Mutating a nanobody against a Bacteroidales MmcQ/YjbR family protein

The starting design is a 119-residue nanobody that meets its target, an MmcQ/YjbR family DNA-binding protein, with all three CDR loops. Structures and binding verdicts alike come from computation, not measurement.

Target: MDIEALRDYCLSKGLATECFPFDETTLVFKVGSKMFAWVDLENPEWVILKSDPDEAIDLRDRYADILPAYHMNKKHWIQVRLEGGVPARVLKELVDCSYRLVIAKMTRKERMSLFPDGKYF

Starting design: QVQLQESGGGLVQSGGSLRLSCAASRNIDDFIFMGWYRQAPGNQRELVASIMGDGTAKYVDSVKGRFTISRDIAENTVYLQMNSLNPEDTAVYYCKGYELIDDTLDDYWGKGTQVTVSS

Predicted complex (target, then binder):
């Protein structure tokens, strides 16, 4: 799965947006105010995603191409090599998990504004 | 609310040096990005130098080799050392930070500090 396919998949998530918040090379994917994925376009072989800490340990044991995230000082973020040993199906599942994890952290006000039916997956 | 306060600006002769400081009211370990921007009269505000949460620094071409961004986590302060200044560096310099708390990416601007380089 290449970076353009990853970008398209991230943007396919409900109400997902993209931006360059810091500079012209740091691409961030958001839902509402929450960041769920990002890529440094100067090092485009990695995507950074949120993960549950216990699941992240298991993922890193299974896949050489999953590492603790660069530039992040948090145990909840992993980096996944694109076009490597991680199957596209698994990468899509990891994007979905990251998306759900950040929505779970939204305030009630923000969640109701974005998803008035209370349904988001 | 995060407050960013710049200091260290002033009037300096061409070829001189200044050191700008940006003091944060909250722990800068929580910032994924901090940057120095500048705005000359009649121009848009532009990024000059940045530092990521792991300390990786980046610079625009016009300041490479002359400016150095650094941080002191213990003092909650980001610095911009400016050497070999020329009149084209005259601008208001702003500190900006992006904080990542509970996956929310929020940005904060300082109020700016004037740098004037005379010929």

Numbering runs sequentially along each chain, not by an antibody scheme. Binder I32, F33, M52, Y98 and L105 gather around F22 in a target loop. In CDR2, D54 hydrogen-bonds to target H71, and K58 forms salt bridges with target D23 and E42. In CDR3, L100 lies against target M35, M72 and W77, while residues 102 to 104 run alongside the target strand bearing K34 and M35.

Every mutation is in the binder, and each mutant is compared with the parent sequence, the best design so far.

1. Does M52F+D103A undermine what the starting design does well? No, it is predicted to build on it. F52 keeps the contact with target F22 and adds T26. A103 gives up a salt bridge to target K50, but retains the backbone hydrogen bond to M35 and now touches W77. Nonpolar packing may suit these spots, though neither mutation can be credited alone. Both enter the parent sequence.

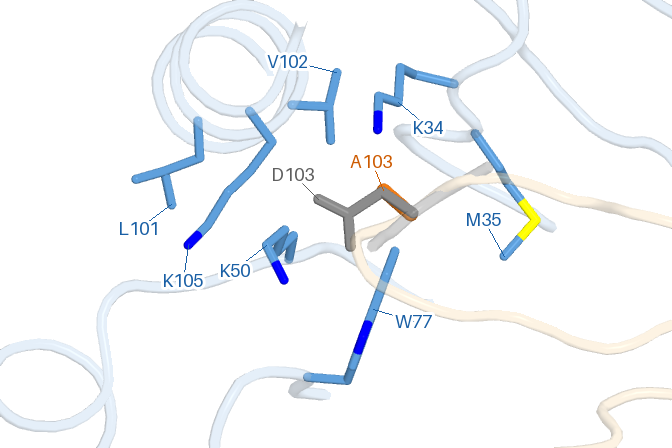
D103A near target K34, M35, K50, W77 and V102, with the old side chain gray, the new orange and target residues blue. These views use one predicted model apiece and draw its polar contacts as dashes; only those that persist from model to model count as bonds in the text.

2. How would Y98L change the interaction with the target? It likely wouldn't, by prediction. This CDR3 leucine still rests on target P21 and F22 but cannot make tyrosine's hydrogen bond to the P21 backbone. Binder K96 picks up such a bond, perhaps compensating. The parent sequence stays.

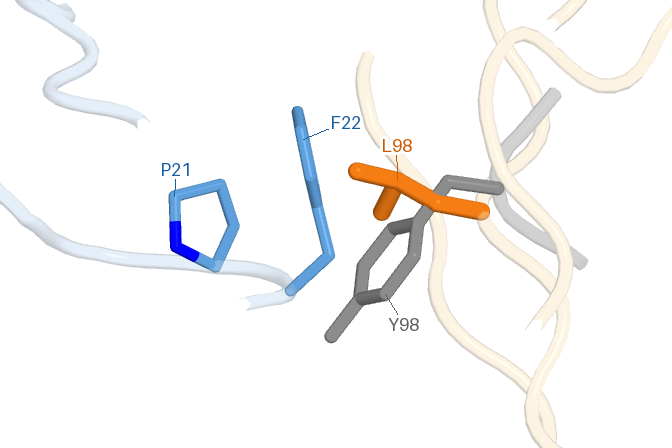
Y98L beside target P21 and F22.

3. Tighter or looser binding after K58R+A103T? Looser, in the model. R58 preserves salt bridges to target D40 and E42 but drops a hydrogen bond to T25. T103 exchanges contact with target K34 for K50. Its branched side chain may fit less well, but either mutation could be responsible, and neither is kept.

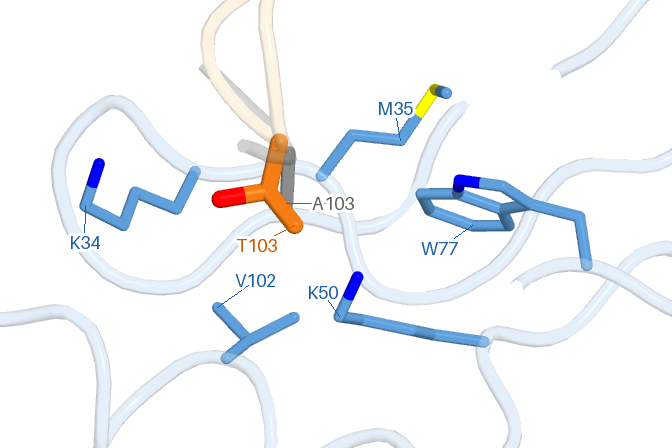
A103T among target K34, M35, K50, W77 and V102.

4. If the parent sequence acquires I32Y+F33N, which direction would binding move? Sharply downward, the prediction says. In CDR1, Y32 still reaches target F22 and W38, trading M35 for M72, but N33 has no stable contact. Binder F52 also leaves F22. Extra bulk and a lost aromatic ring plausibly unsettle this hydrophobic cluster, and the mutant is dropped.

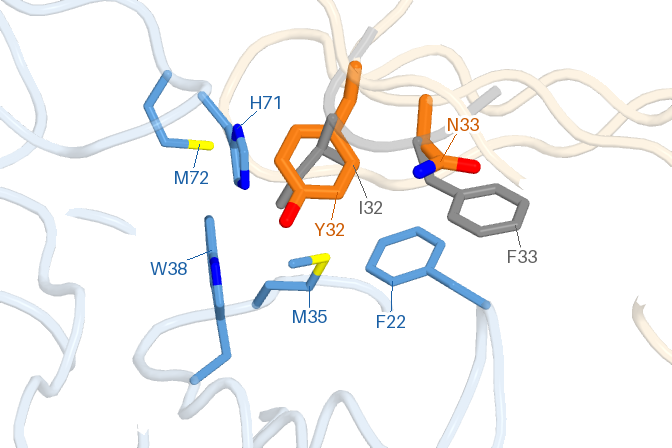
I32Y+F33N with target F22, M35, W38, H71 and M72.

5. If we swap in D54Q+D102E, does the binder hold on any differently? Not really; computed binding is about the same. Q54 only grazes target H71, where aspartate touched both Y70 and H71. E102 keeps its hydrogen bond to target K34, which uses the binder backbone and so needs no particular side chain. Neither mutation is adopted.

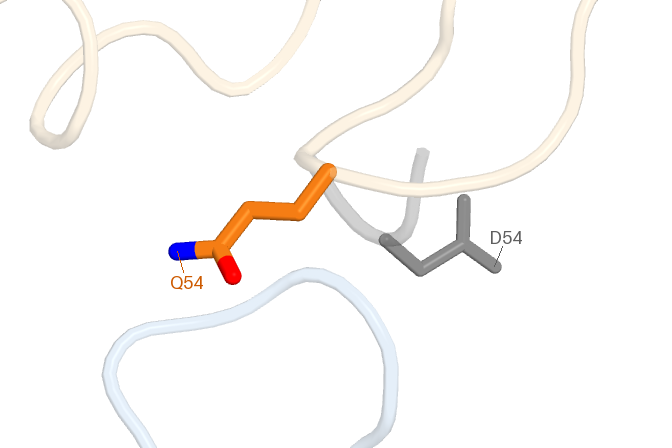
D54Q, with the old binder laid onto the new pose and no target residue near enough to draw.

6. Would I101Q disrupt binding? No, modelled binding looks undisturbed. This CDR3 isoleucine has no lasting target contact, and glutamine merely brushes target K34, so side-chain chemistry probably matters little here. I101 stays.

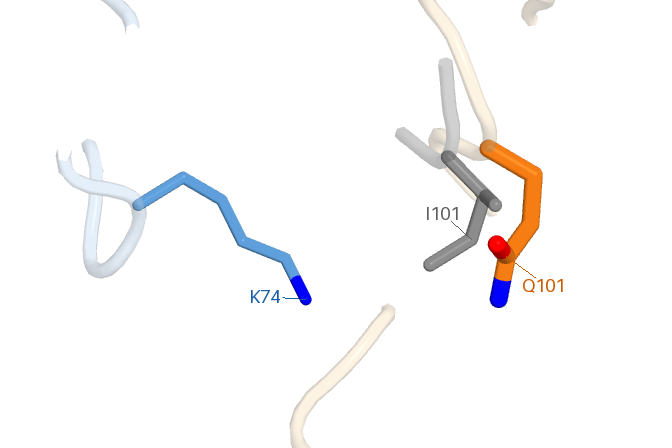
I101Q near target K74.

7. Does L100Y+D102E undermine the parent sequence's hold? Yes, it is predicted to. Y100 leaves target M35 to lie against K74, H76 and W77, while binder I32 and F52 come off target F22. E102 gains a salt bridge to target K34, yet that is not enough. Since D102E was tolerated in mutant 5, the bulky tyrosine is the likelier cause. Both are discarded.

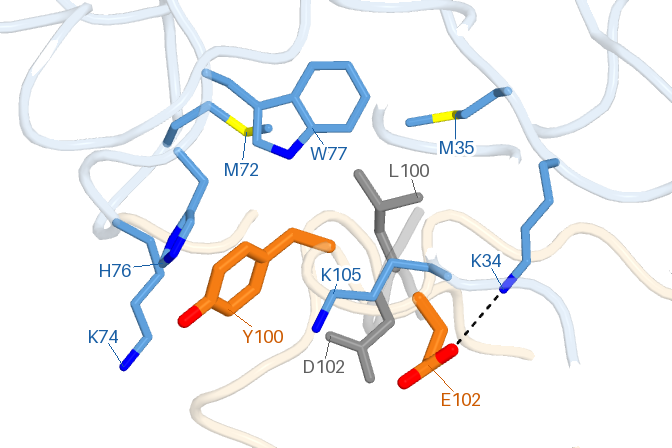
L100Y+D102E with target K34, M35, K74, H76 and W77.

8. How would L100G+L105F change the interaction? It is expected to weaken it. Glycine has no side chain to replace leucine's packing on target M35 and W77. F105 keeps target P21 but shifts from F22 toward K30 and S33. New backbone hydrogen bonds apparently cannot make up for the lost hydrophobic contacts, so both leucines remain.

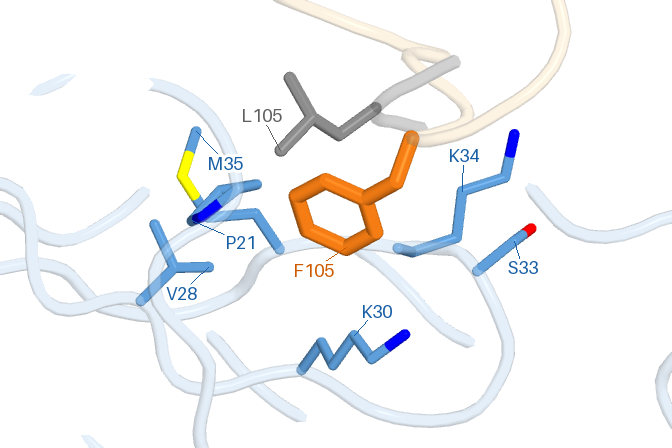
L105F near target P21, K30 and S33, with the old binder laid onto the new pose.

9. Tighter or looser binding after A103F+L105E? The prediction is looser. F103 loses the backbone bond to target M35 and settles against K50, H76, L101 and K105. E105 abandons target P21 and F22, bonding instead to the M35 backbone and forming a salt bridge with K50. This rearranged CDR3 seems a poorer fit and is not carried forward.

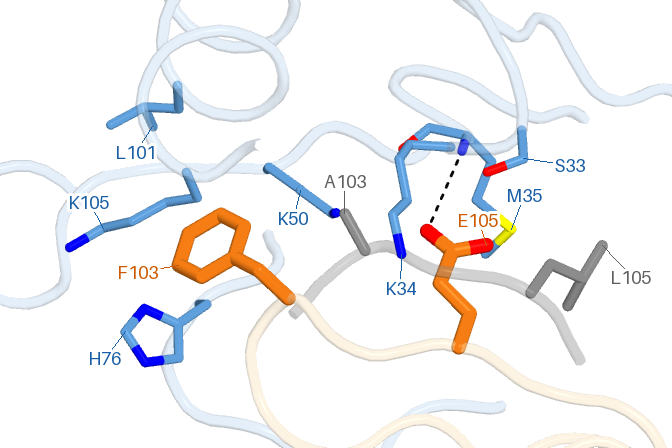
A103F+L105E among target K34, M35, K50, H76 and K105.

10. Supposing the parent sequence gains G53Y+A103F, which way would binding move? Downward, most likely, according to the model. In CDR2, Y53 covers target H71, M72 and N73, where glycine hardly made contact. F103 keeps the backbone bond to target M35 this time, but binder L100 loses M35 and I32 loses target W38. The added bulk may displace existing packing, though the blame cannot be divided. The mutant is set aside.

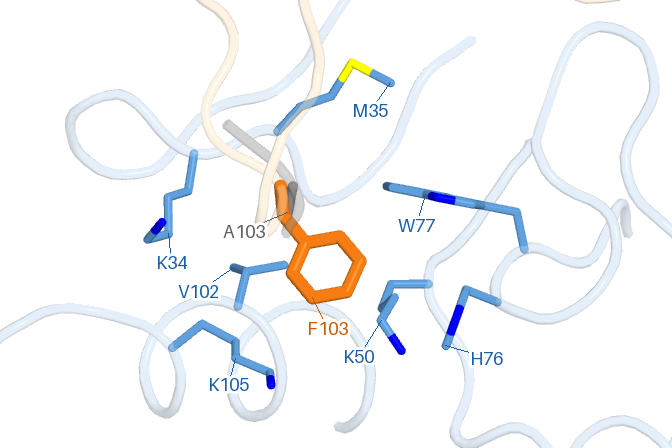
A103F beside target M35, K50, W77, V102 and K105.

11. With D54L swapped in, does the binder grip any differently? No, the predicted grip is much as before. Leucine loses target Y70 and only skims H71. As with glutamine, no cost appears, suggesting that aspartate's contacts contribute little overall. The parent sequence is unchanged.

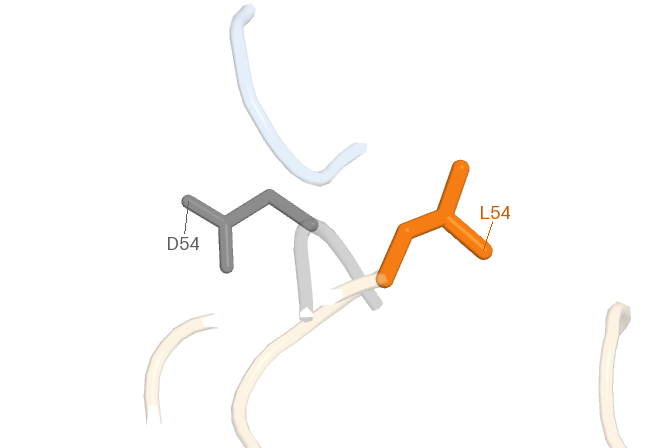
D54L, with the old binder overlaid on the new pose and no target residue close enough to show.

12. Would T104V disrupt binding to the target? No, computed binding holds steady. Valine resembles threonine in shape but lacks the hydroxyl, so a hydrogen bond to target K34 becomes simple packing. That bond appears dispensable, but with nothing gained, T104 stays.

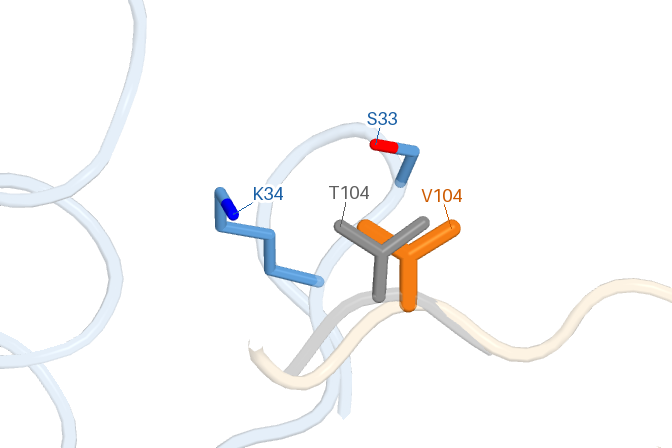
T104V beside target S33 and K34.

13. Does D30L+I101Y undermine what the parent sequence does well? No, it keeps pace in the prediction. D30, in CDR1, scarcely reaches target K74, and neither L30 nor Y101 finds a stable contact. Hydrophobic surface presumably helps only where it meets the target. Neither is retained.

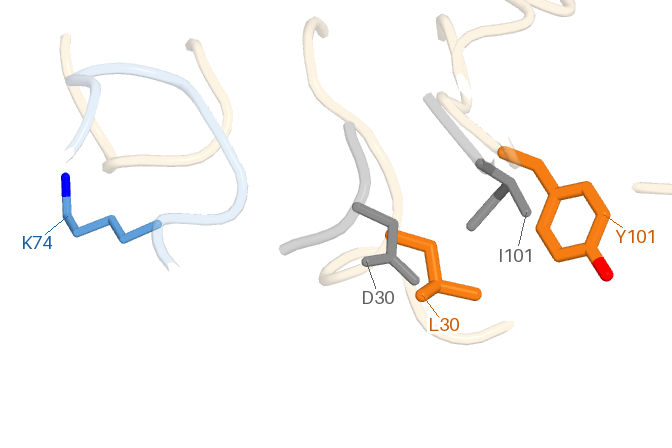
D30L+I101Y with target K74.

14. How would Y98I change the interaction? It is predicted to strengthen it. Isoleucine rests on target F22 alone, giving up both the packing and the hydrogen bond with P21, while framework L47 gains contact with target D23. Leucine brought no benefit here, so isoleucine's branching near the backbone may matter, although the contacts do not explain the gain. Y98I joins the parent sequence.

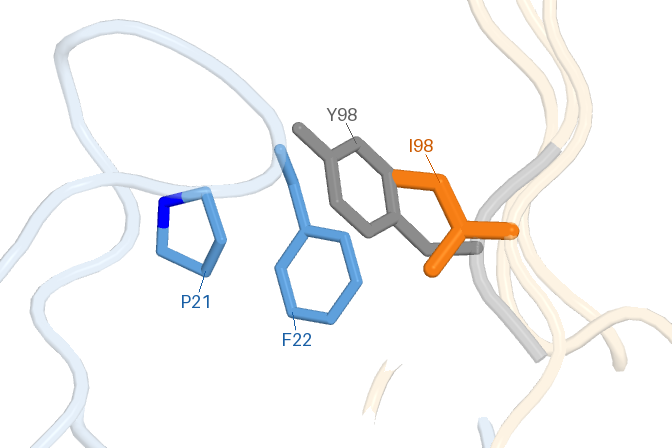
Y98I next to target P21 and F22.

15. Tighter or looser binding after I98L+T104L? Much looser, as modelled. L98 touches target P21 and F22, and L104 replaces the hydrogen bond to target K34 with packing on S33 and K34. Binder L105 loses target F22, and K58 loses its salt bridge to target D23. Giving up isoleucine probably costs something, and the larger residue at 104 may add to it. Both mutations are rejected.

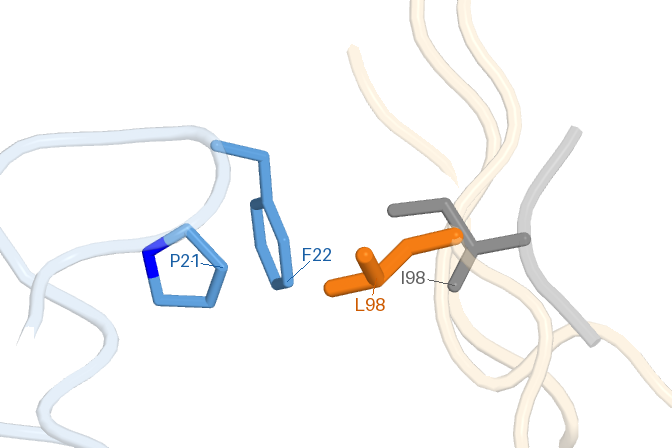
I98L next to target P21 and F22.

16. Should the parent sequence acquire I32V+D54S, which direction would binding move? Upward, the model suggests. V32 retains target F22 and M72 and adds W38. S54 keeps a hydrogen bond to target H71 and touches Y70 as well. Smaller side chains may let CDR1 and CDR2 settle closer, though their separate shares are unknown. Both pass into the parent sequence.

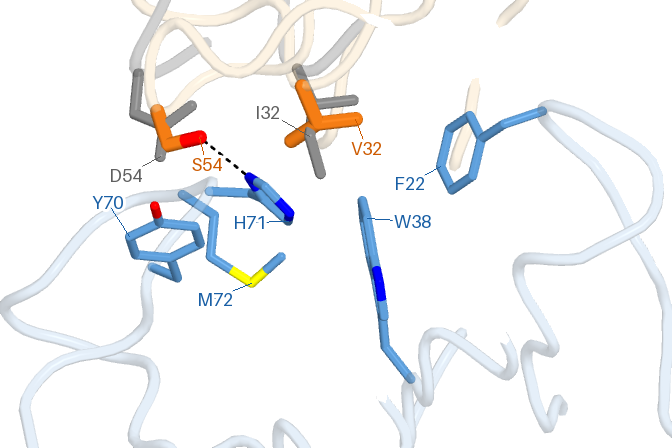
I32V+D54S against target F22, W38, Y70, H71 and M72.

17. If we swap in V32Y+K96Y, does the binder hold on any differently? Yes, its predicted hold is far weaker. V32 sat against target F22, W38 and M72, and K96, at the base of CDR3, just reached target P21. The mutant yields no reliable pose, so its contacts cannot be read. Crowding at 32 would agree with mutant 4, but Y96 may also contribute. Neither is kept.

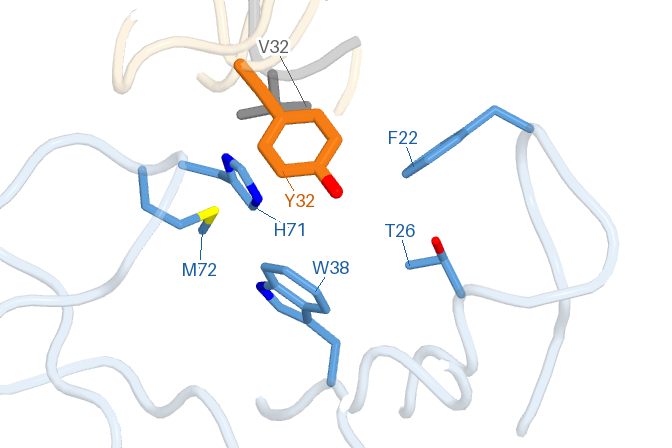
V32Y with target F22, T26, W38, H71 and M72.

18. Would T104V disrupt binding in the current parent sequence? No, binding again looks undisturbed in the model. Valine loses the hydrogen bond to target K34 and only brushes S33 and K34. Binder D102 gains a salt bridge to that lysine, possibly offsetting the loss. Threonine remains.

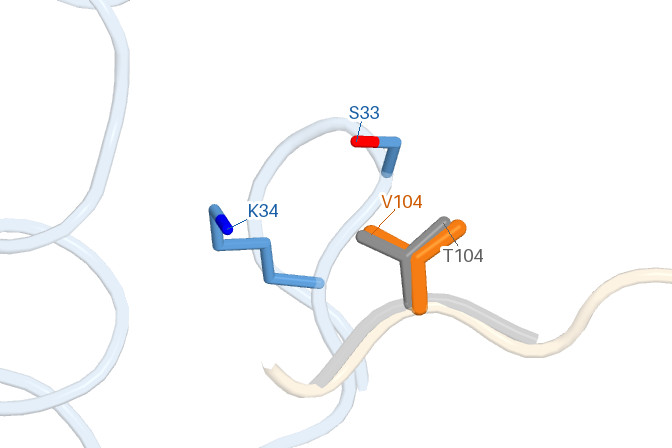
T104V near target S33 and K34.

19. Does F52I undermine the parent sequence's fit? Yes, the prediction is that it does. Isoleucine keeps target F22 and W38 and adds T26, but no longer reaches H71. Nearby binder S54 loses its contacts with target Y70 and H71, hydrogen bond included. The phenyl ring seems to hold CDR2 against that loop, so F52 stays.

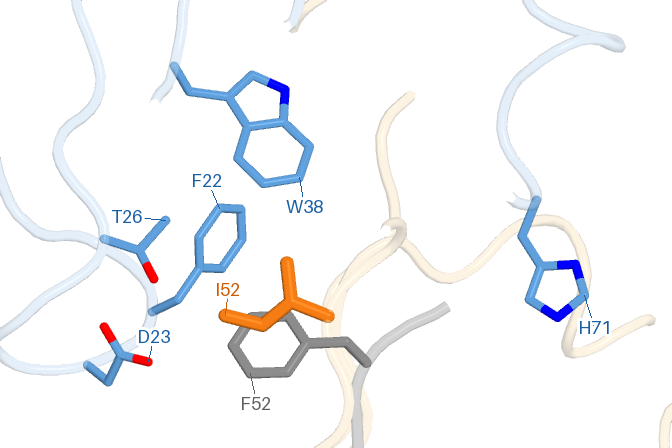
F52I among target F22, D23, T26, W38 and H71.

The best design is mutant 16, carrying I32V, M52F, D54S, Y98I and D103A. It is predicted to bind far better than the starting design, with a confidently modelled interface.

Final design: QVQLQESGGGLVQSGGSLRLSCAASRNIDDFVFMGWYRQAPGNQRELVASIFGSGTAKYVDSVKGRFTISRDIAENTVYLQMNSLNPEDTAVYYCKGIELIDATLDDYWGKGTQVTVSS

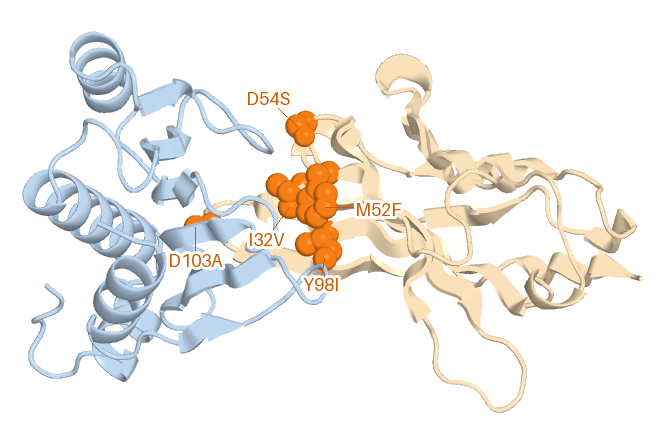
The final complex, with the target pale blue, the binder pale orange and side chains that differ from the start as orange spheres.

The predictions favor a close-fitting hydrophobic cluster around target F22, built from binder V32, F33, F52, I98 and L105. The evidence is clearest at 52, where phenylalanine outperforms isoleucine, and at 98, where isoleucine outperforms tyrosine. Other preferences rest largely on paired mutations: a small aliphatic residue at 32, leucine at 100 against target M35, M72 and W77, and alanine at 103, whose backbone bonds to target M35.

Among the polar contacts, the favored design has S54 bonding to target H71 and K58 pairing with target D23, D40 and E42. Positions 30 and 101 appear permissive, and modest changes at 102 and 104 are tolerated.

The predictions argue against tyrosine at 32, anything bulkier than alanine at 103, and replacing F33 or the leucines at 100 and 105. They also caution against trading hydrophobic fit for an extra salt bridge.